# A two-helix minibinder against a Nocardioides protein

A tryptophan, set among leucines and phenylalanines, marks the binding site on the target, a limonene-1,2-epoxide hydrolase domain-containing protein from Nocardioides. The binder, 65 residues long, met it with two helices and their connecting loop. All structures here were modeled, and the effects on binding are estimates that no experiment has checked.

Target sequence: MTNVEVVEDFFAALAIADVPTGSALLAPEIEWLNTGLPTVRGRRVFGILKALPKLAFDFDFVMHEIDEDGETVRTQRTDVLRWGPLSSSFHVAGDFVVRDGKIHRWDDRYKMGEVISGFFKRVDGS

Starting binder: MDDDDDLYLLAFAFANAFQDVFYVVDRDGGDDDDDDDIEEAVAAAFNSSFRRALREFLRERRRRR

Folding the sequences together gives this model.
């Protein structure tokens, strides 16, 4: 399985809330970076992912670009995060370090202001 | 419009709760290693943070009337 395929399978699993399948693609020492927030490591990443279905979070994405450069996979996406009646879409530039078929680093870069404003994209008017 | 104000309030409360999950798991220095314990802590933290943020915003709206 190529490094691109690992990342694609990871997002496909998250998009159908298949947490066990998605988690199996993460290294035990996984580092999850979100711009401006504390880095989450190891078991805490797995714990957050397990909580998403319990909280009724729903995730979807559109993969605009995905390229491999050695161990690094670089993506450009529009992510859609839903929680109950709330839905936001926002742009993410995500880089992954993949080794031996496992994701070791998941570095998503996005603007929280765009996440917040994304909830208003369906409102008609100026 | 009141509908736009309510959506903004909910979106901001959500964003606060979402971010707070990351700070809560970071601050748990005596960390339980059990994924199930972390899962429950995250769910509780999100719900608690969302409700707190919503209460603060509703209280602020009341003062502005």
């Amino acid at each position: 399985m190529t490094n691109v395929e690992v990342v694609e399978d990871f997002f496909a699993a998250l998009a159908i809330a298949d947490v066990p399948t998605g988690s199996a693609l993460l290294a035990p020492e996984i580092e999850w970076l979100n711009t401006g927030l504390p880095t989450v490591r190891g078991r805490r990443v797995f714990g957050i992912l397990k909580a998403l279905p319990k909280l009724a979070f729903d995730f979807d994405f559109v993969m605009h670009e995905i390229d491999e450069d050695g161990e690094t996979v670089r993506t450009q996406r529009t992510d859609v995060l839903r929680w109950g009646p709330l839905s936001s879409s926002f742009h993410v530039a995500g880089d992954f370090v993949v080794r031996d078929g496992k994701i070791h680093r998941w570095d998503d870069r996005y603007k929280m202001g765009e996440v917040i404003s994304g909830f208003f994209k369906r409102v008609d008017g100026s | 419009m009141d509908d736009d104000d309510d959506l903004y309030l909910l979106a901001f409360a959500f964003a606060n709760a979402f971010q707070d999950v990351f700070y809560v798991v970071d601050r748990d220095g005596g960390d339980d290693d059990d994924d199930d314990d972390i899962e429950e802590a995250v769910a509780a933290a999100f719900n608690s943070s969302f409700r707190r943020a919503l209460r603060e915003f509703l209280r602020e709206r009341r003062r502005r009337r």

Each candidate was made from, and compared with, the best design so far, called the parent. Swapped positions belong to the binder; the residues they touch belong to the target.

## The loop and the second helix

The first candidate swapped D to R at position 4, G to V at 29 and D to P at 35. The old residues grazed target F120, grazed R44 and lay against K50, respectively. The set was predicted to be helpful and became the parent. Binder V29 packed on target R44 and made a backbone hydrogen bond to it. Proline may also have steadied the start of the second helix, though no swap was tested alone.

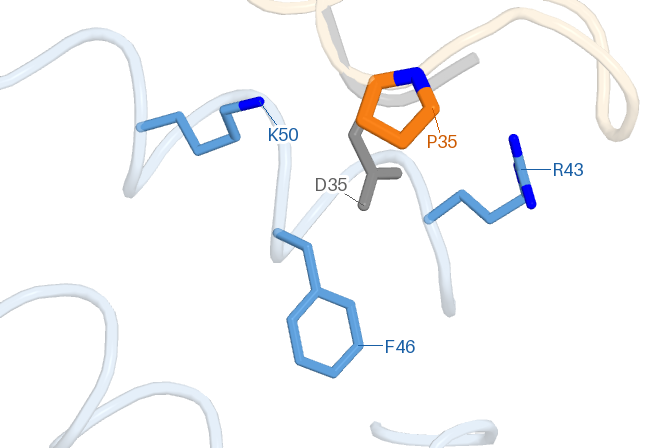
D to P at position 35, with the old side chain gray, the new one orange, and target R43, F46 and K50 blue. In every panel, a dashed line is a polar contact in that particular model; a bond that most other predictions lack is treated as absent in the text.

Next came L to A at position 7, which touched target F120, and F to H at 46, which lay against L55, F57 and W83. The prediction was very harmful. Alanine kept its contact, but histidine reached only L55, suggesting that a smaller, more polar ring suited this hydrophobic patch poorly.

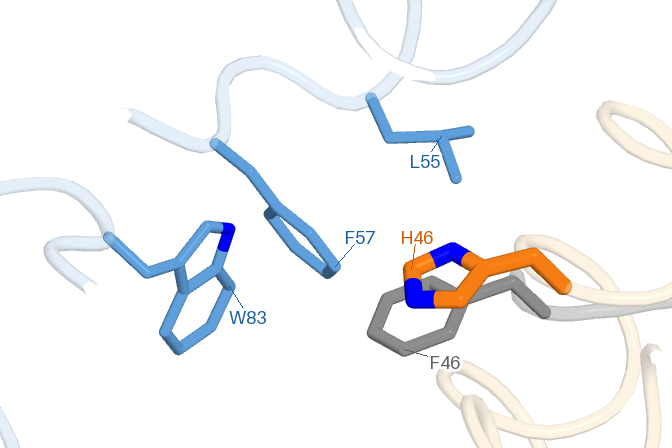
F to H at position 46, with target L55, F57 and W83.

Y to K at position 8, against target F120, was paired with A to V at 43, against K54 and L55. Predicted to be helpful, this candidate replaced the parent. Lysine still touched F120, while valine added target A51, perhaps filling spare room. Binder E39 also gained a salt bridge to target K54.

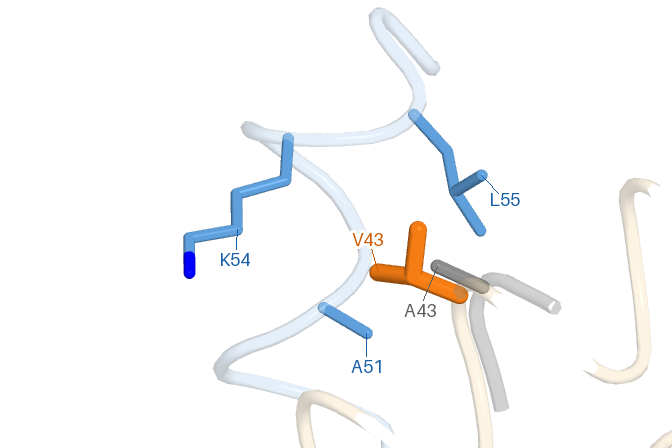
A to V at position 43, with target A51, K54 and L55.

The following candidate swapped K to F at position 8, on target F120, and P to H at 35, which brushed G47 and K50. It was predicted to be harmful. Phenylalanine kept F120 and histidine packed on target R43 and F46, so the contacts offered no clear explanation.

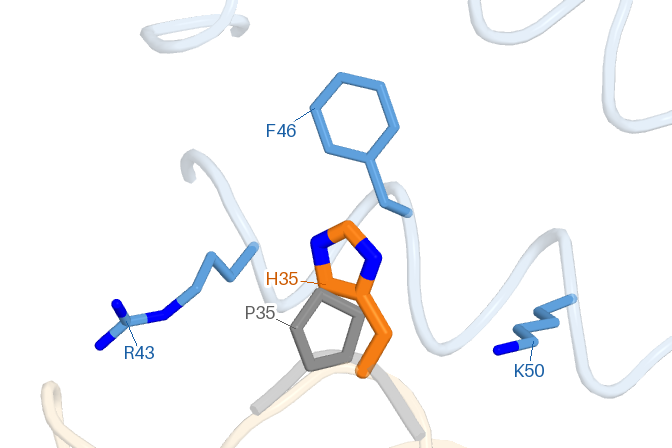
P to H at position 35, with target R43, F46 and K50.

## The hydrophobic faces of the helices

Three swaps came together: A to L at position 11, V to T at 25 and F to V at 46. The old residues touched target F119 and F120; R44 and I48; and L55, F57 and W83, respectively. The result was predicted to be strongly harmful. The first two positions kept their partners, but valine at 46 lost F57 and W83, probably for lack of reach.

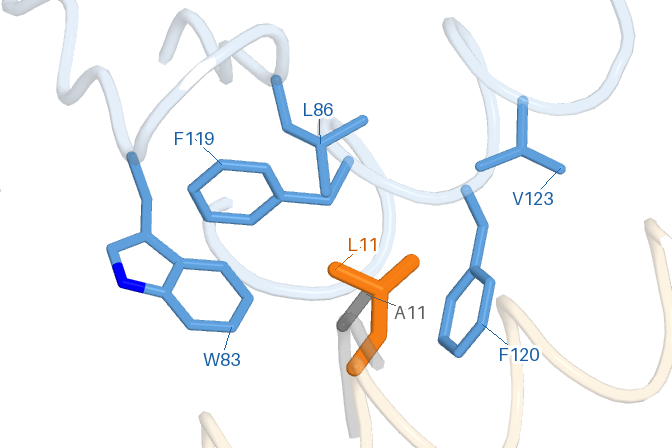
A to L at position 11, with target W83, L86, F119, F120 and V123.

V to I at position 42, against target I48 and A51, accompanied F to N at 46, on the patch around W83. This too was predicted to be very harmful. The binder could not be placed reliably, leaving no contacts to interpret. Loss of the phenylalanine was the likely cause, since each candidate lacking it had fared badly.

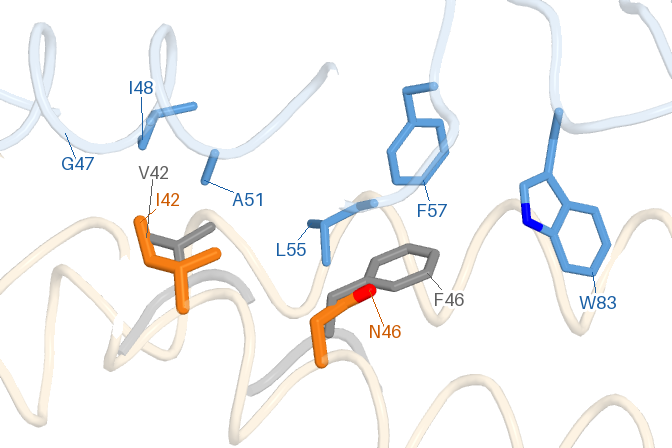
V to I at position 42 and F to N at 46, with target G47, I48, A51, L55, F57 and W83.

Another candidate swapped L to V at position 10, on target L86, and E to A at 39, which lay along K50, A51 and K54 and formed a salt bridge with K54. The pair was predicted to be helpful and was carried forward as the parent. Both smaller residues kept their packing partners, and binder A15 regained target M112. The salt bridge was evidently dispensable, perhaps because exposed charges are already well satisfied by water.

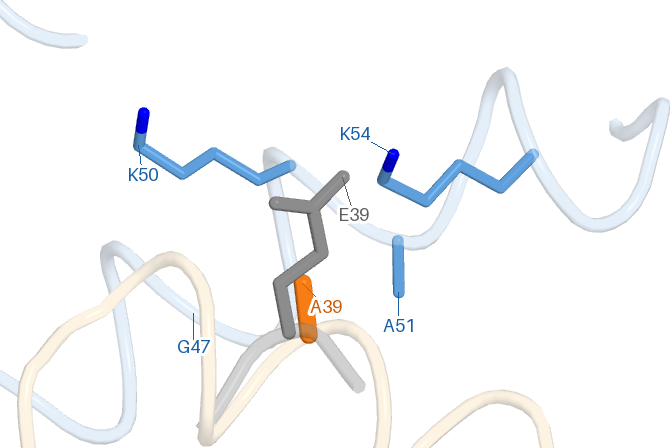
E to A at position 39, with target G47, K50, A51 and K54.

## Around the target's arginines and F120

D to E at position 31 and D to E at 33 were joined by F to Y at 50. The old residues made a salt bridge to target R44, a backbone hydrogen bond to R43 and contact with W83, respectively. The swaps were predicted to be harmless but brought no gain, so the parent stayed. Both polar links disappeared, suggesting that they contributed little, while tyrosine preserved the aromatic contact.

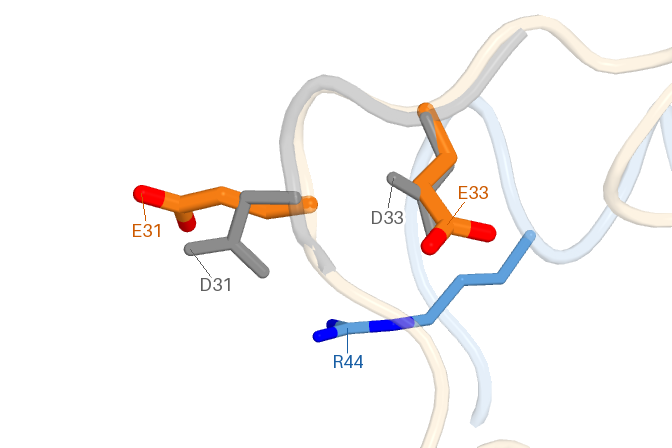
D to E at positions 31 and 33, with target R44.

A to V at position 15, touching target M112 and I116, came with F to I at 18, touching M112. The prediction was again harmless, and the parent was retained. Valine kept both partners and isoleucine shifted to target F57, apparently exchanging one hydrophobic contact for another.

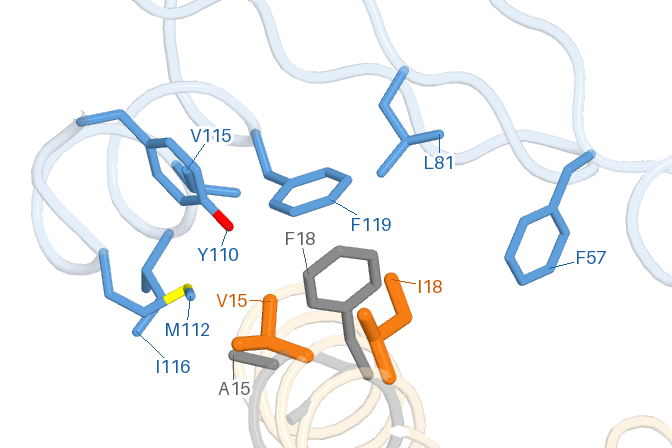
A to V at position 15 and F to I at 18, with target F57, L81, Y110, M112, V115, I116 and F119.

R to K at position 4, on target F120, was combined with A to M at 11, against I116, F119 and F120. The combination was predicted to be harmful. Lysine only skimmed target V123 and D124, and methionine traded I116 for L86. Binder A15 lost target M112, so the added bulk may have shifted the helix.

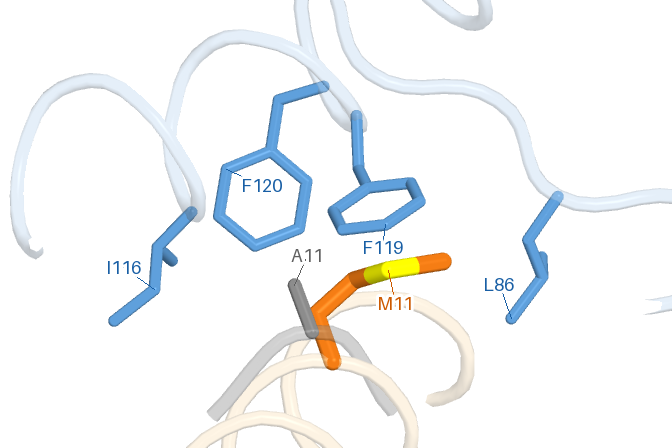
A to M at position 11, with target L86, I116, F119 and F120.

In the loop, G to P at position 30, which grazed target R44, accompanied D to E at 31, its salt-bridge partner. These were predicted to be harmless and were not adopted. Glutamate again rested on R44 without the bridge, and proline barely reached it, consistent with a tolerant loop.

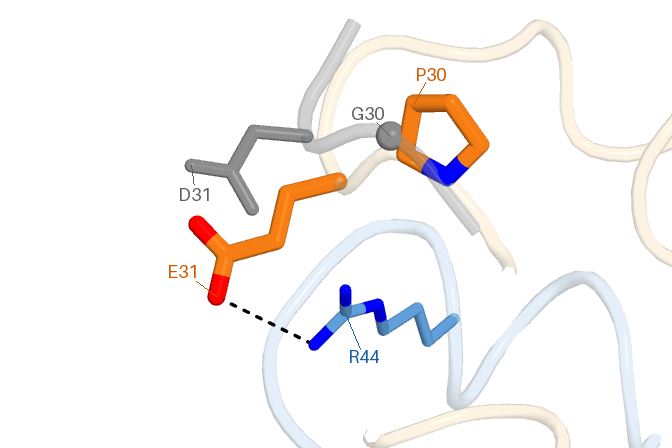
D to E at position 31 and G to P at 30, with target R44.

The next candidate swapped P to K at position 35, I to K at 38 and E to K at 40. Proline had touched target R43, F46 and K50; isoleucine R43, R44 and G47; and glutamate, faintly, K54. The predicted effect was severely harmful. Position 35 kept only target F46, 38 lost G47, and 40 had no stable partner. Repulsion between the new lysines and this positively charged target helix was a plausible cause.

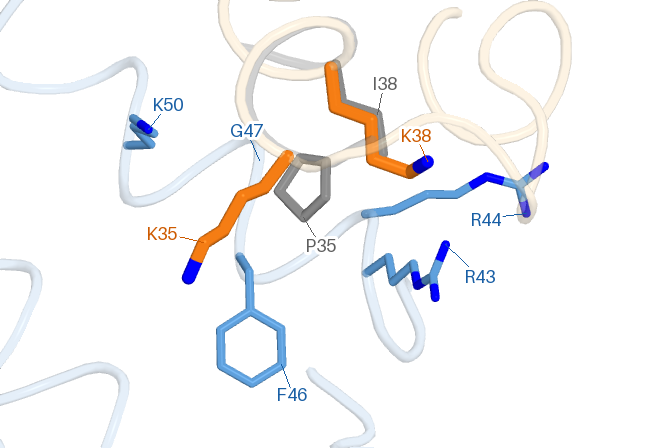
I to K at position 38 and P to K at 35, with target R43, R44, F46, G47 and K50.

## The first helix and its neighbors

F to W at position 18, F to I at 22 and V to N at 25 were tried together. The old residues touched target M112; W32, N34, L37 and V40; and R44 and I48, respectively. Modeling predicted the set to be highly harmful. Tryptophan moved to target L52, isoleucine lost W32 and N34, and asparagine kept only the backbone hydrogen bond to R44. Diminished hydrophobic packing probably mattered, though the blame could not be divided.

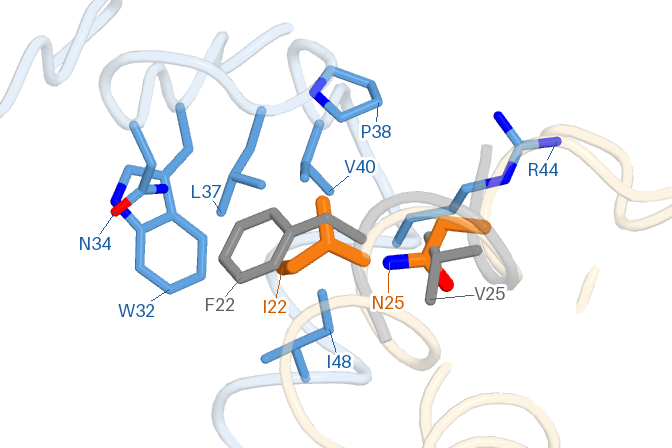
F to I at position 22 and V to N at 25, with target W32, N34, L37, P38, V40, R44 and I48.

R to Q at position 4, on target F120, was paired with D to T at 31, the salt-bridge partner of R44. Predicted to be harmless, the pair left the parent in place. Glutamine hydrogen-bonded to the F120 backbone, while threonine only brushed target R43 and R44. Once more the bridge appeared optional.

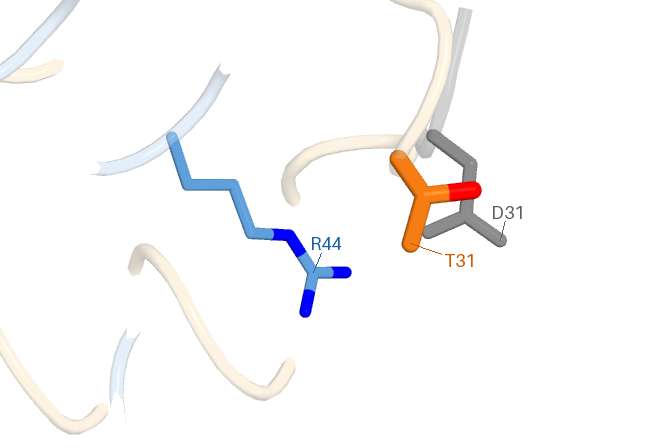
D to T at position 31, with target R44.

A to P at position 15, against target M112 and I116, came with P to I at 35, against R43, F46 and K50. This candidate was predicted to be harmful. Position 15 lost M112 and position 35 lost K50. Proline lacks the backbone NH needed within a helix, so it probably suited the middle of the first less than the start of the second.

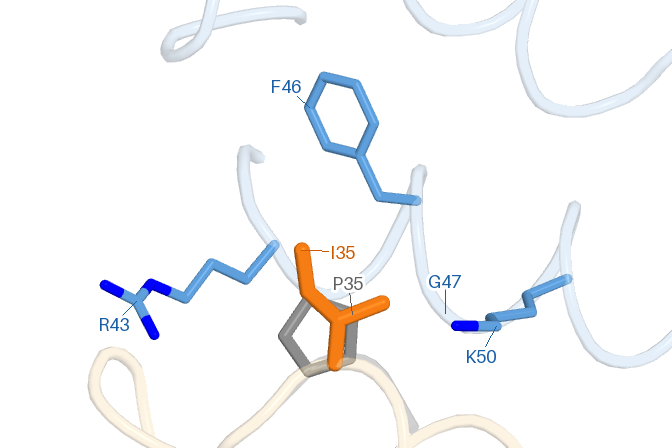
P to I at position 35, with target R43, F46, G47 and K50.

R to L at position 4, on target F120, and D to E at 26, on P38, followed. They were predicted to be harmless, and the parent stood. Both kept their partners, suggesting that neither site demanded an exact side chain.

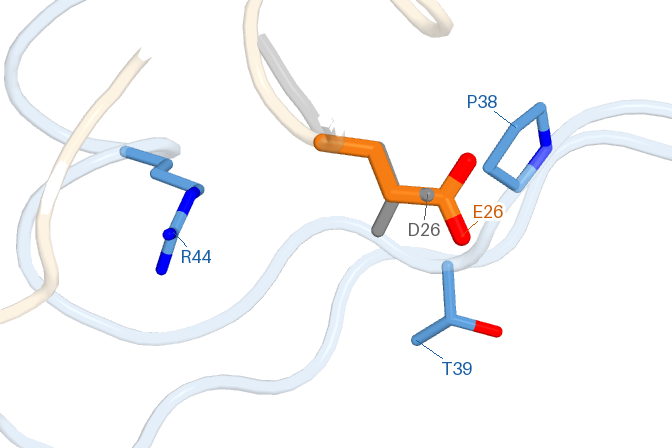
D to E at position 26, with target P38, T39 and R44.

D to Y at position 34, which grazed target R43, was combined with V to F at 42, against I48 and A51. The outcome was predicted to be very harmful. Tyrosine still barely met R43. Phenylalanine added target L55, but binder A15 and F18 lost target M112 and binder V25 lost I48, as though the large ring had wedged the first helix aside.

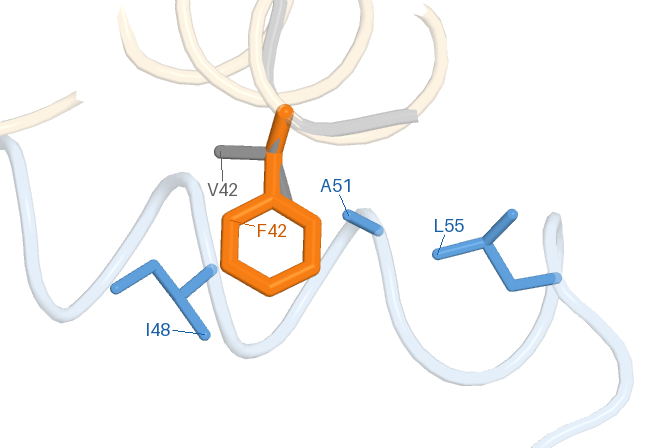
V to F at position 42, with target I48, A51 and L55.

## What the target wants

The best design was the candidate that introduced V10 and A39. It also inherited R4, K8, V29, P35 and V43, and was predicted to bind far better than the start, with a confidently modeled interface.

Final binder: MDDRDDLKLVAFAFANAFQDVFYVVDRDVGDDDDPDDIAEAVVAAFNSSFRRALREFLRERRRRR

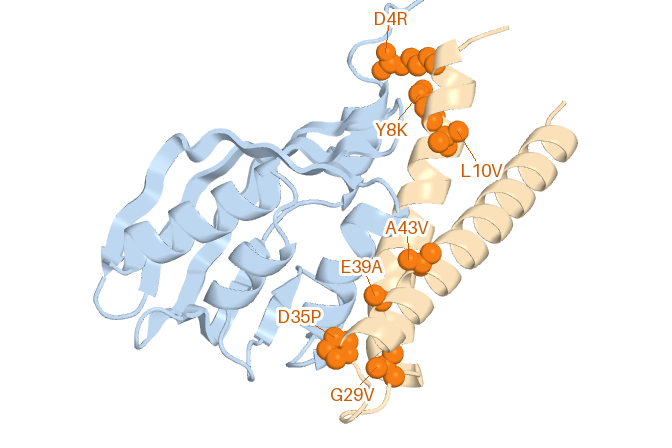
The final complex, with the target pale blue, the binder pale orange, and side chains that differ from the start as orange spheres.

The predictions favored a hydrophobic interface anchored by phenylalanines. Binder F46, against target L55, F57 and W83, had the strongest support, although it was never swapped alone. Binder F22, by target W32, and V25, by I48, also seemed worth keeping. Binder F14 lay against target F57, L81, W83 and F119 but was never varied.

Around these, the predictions favored compact side chains: alanine at binder positions 11 and 39, alanine or valine at 15, valine at 10, 42 and 43, and proline at 35. Positions 4, 26, 30, 31 and 33 tolerated change, and the salt bridges from 31 and 39 appeared unnecessary. The predictions argued against smaller or polar residues at 46, bulk at 11 or 42, proline within the first helix, and clustered lysines facing the target's arginines and lysines.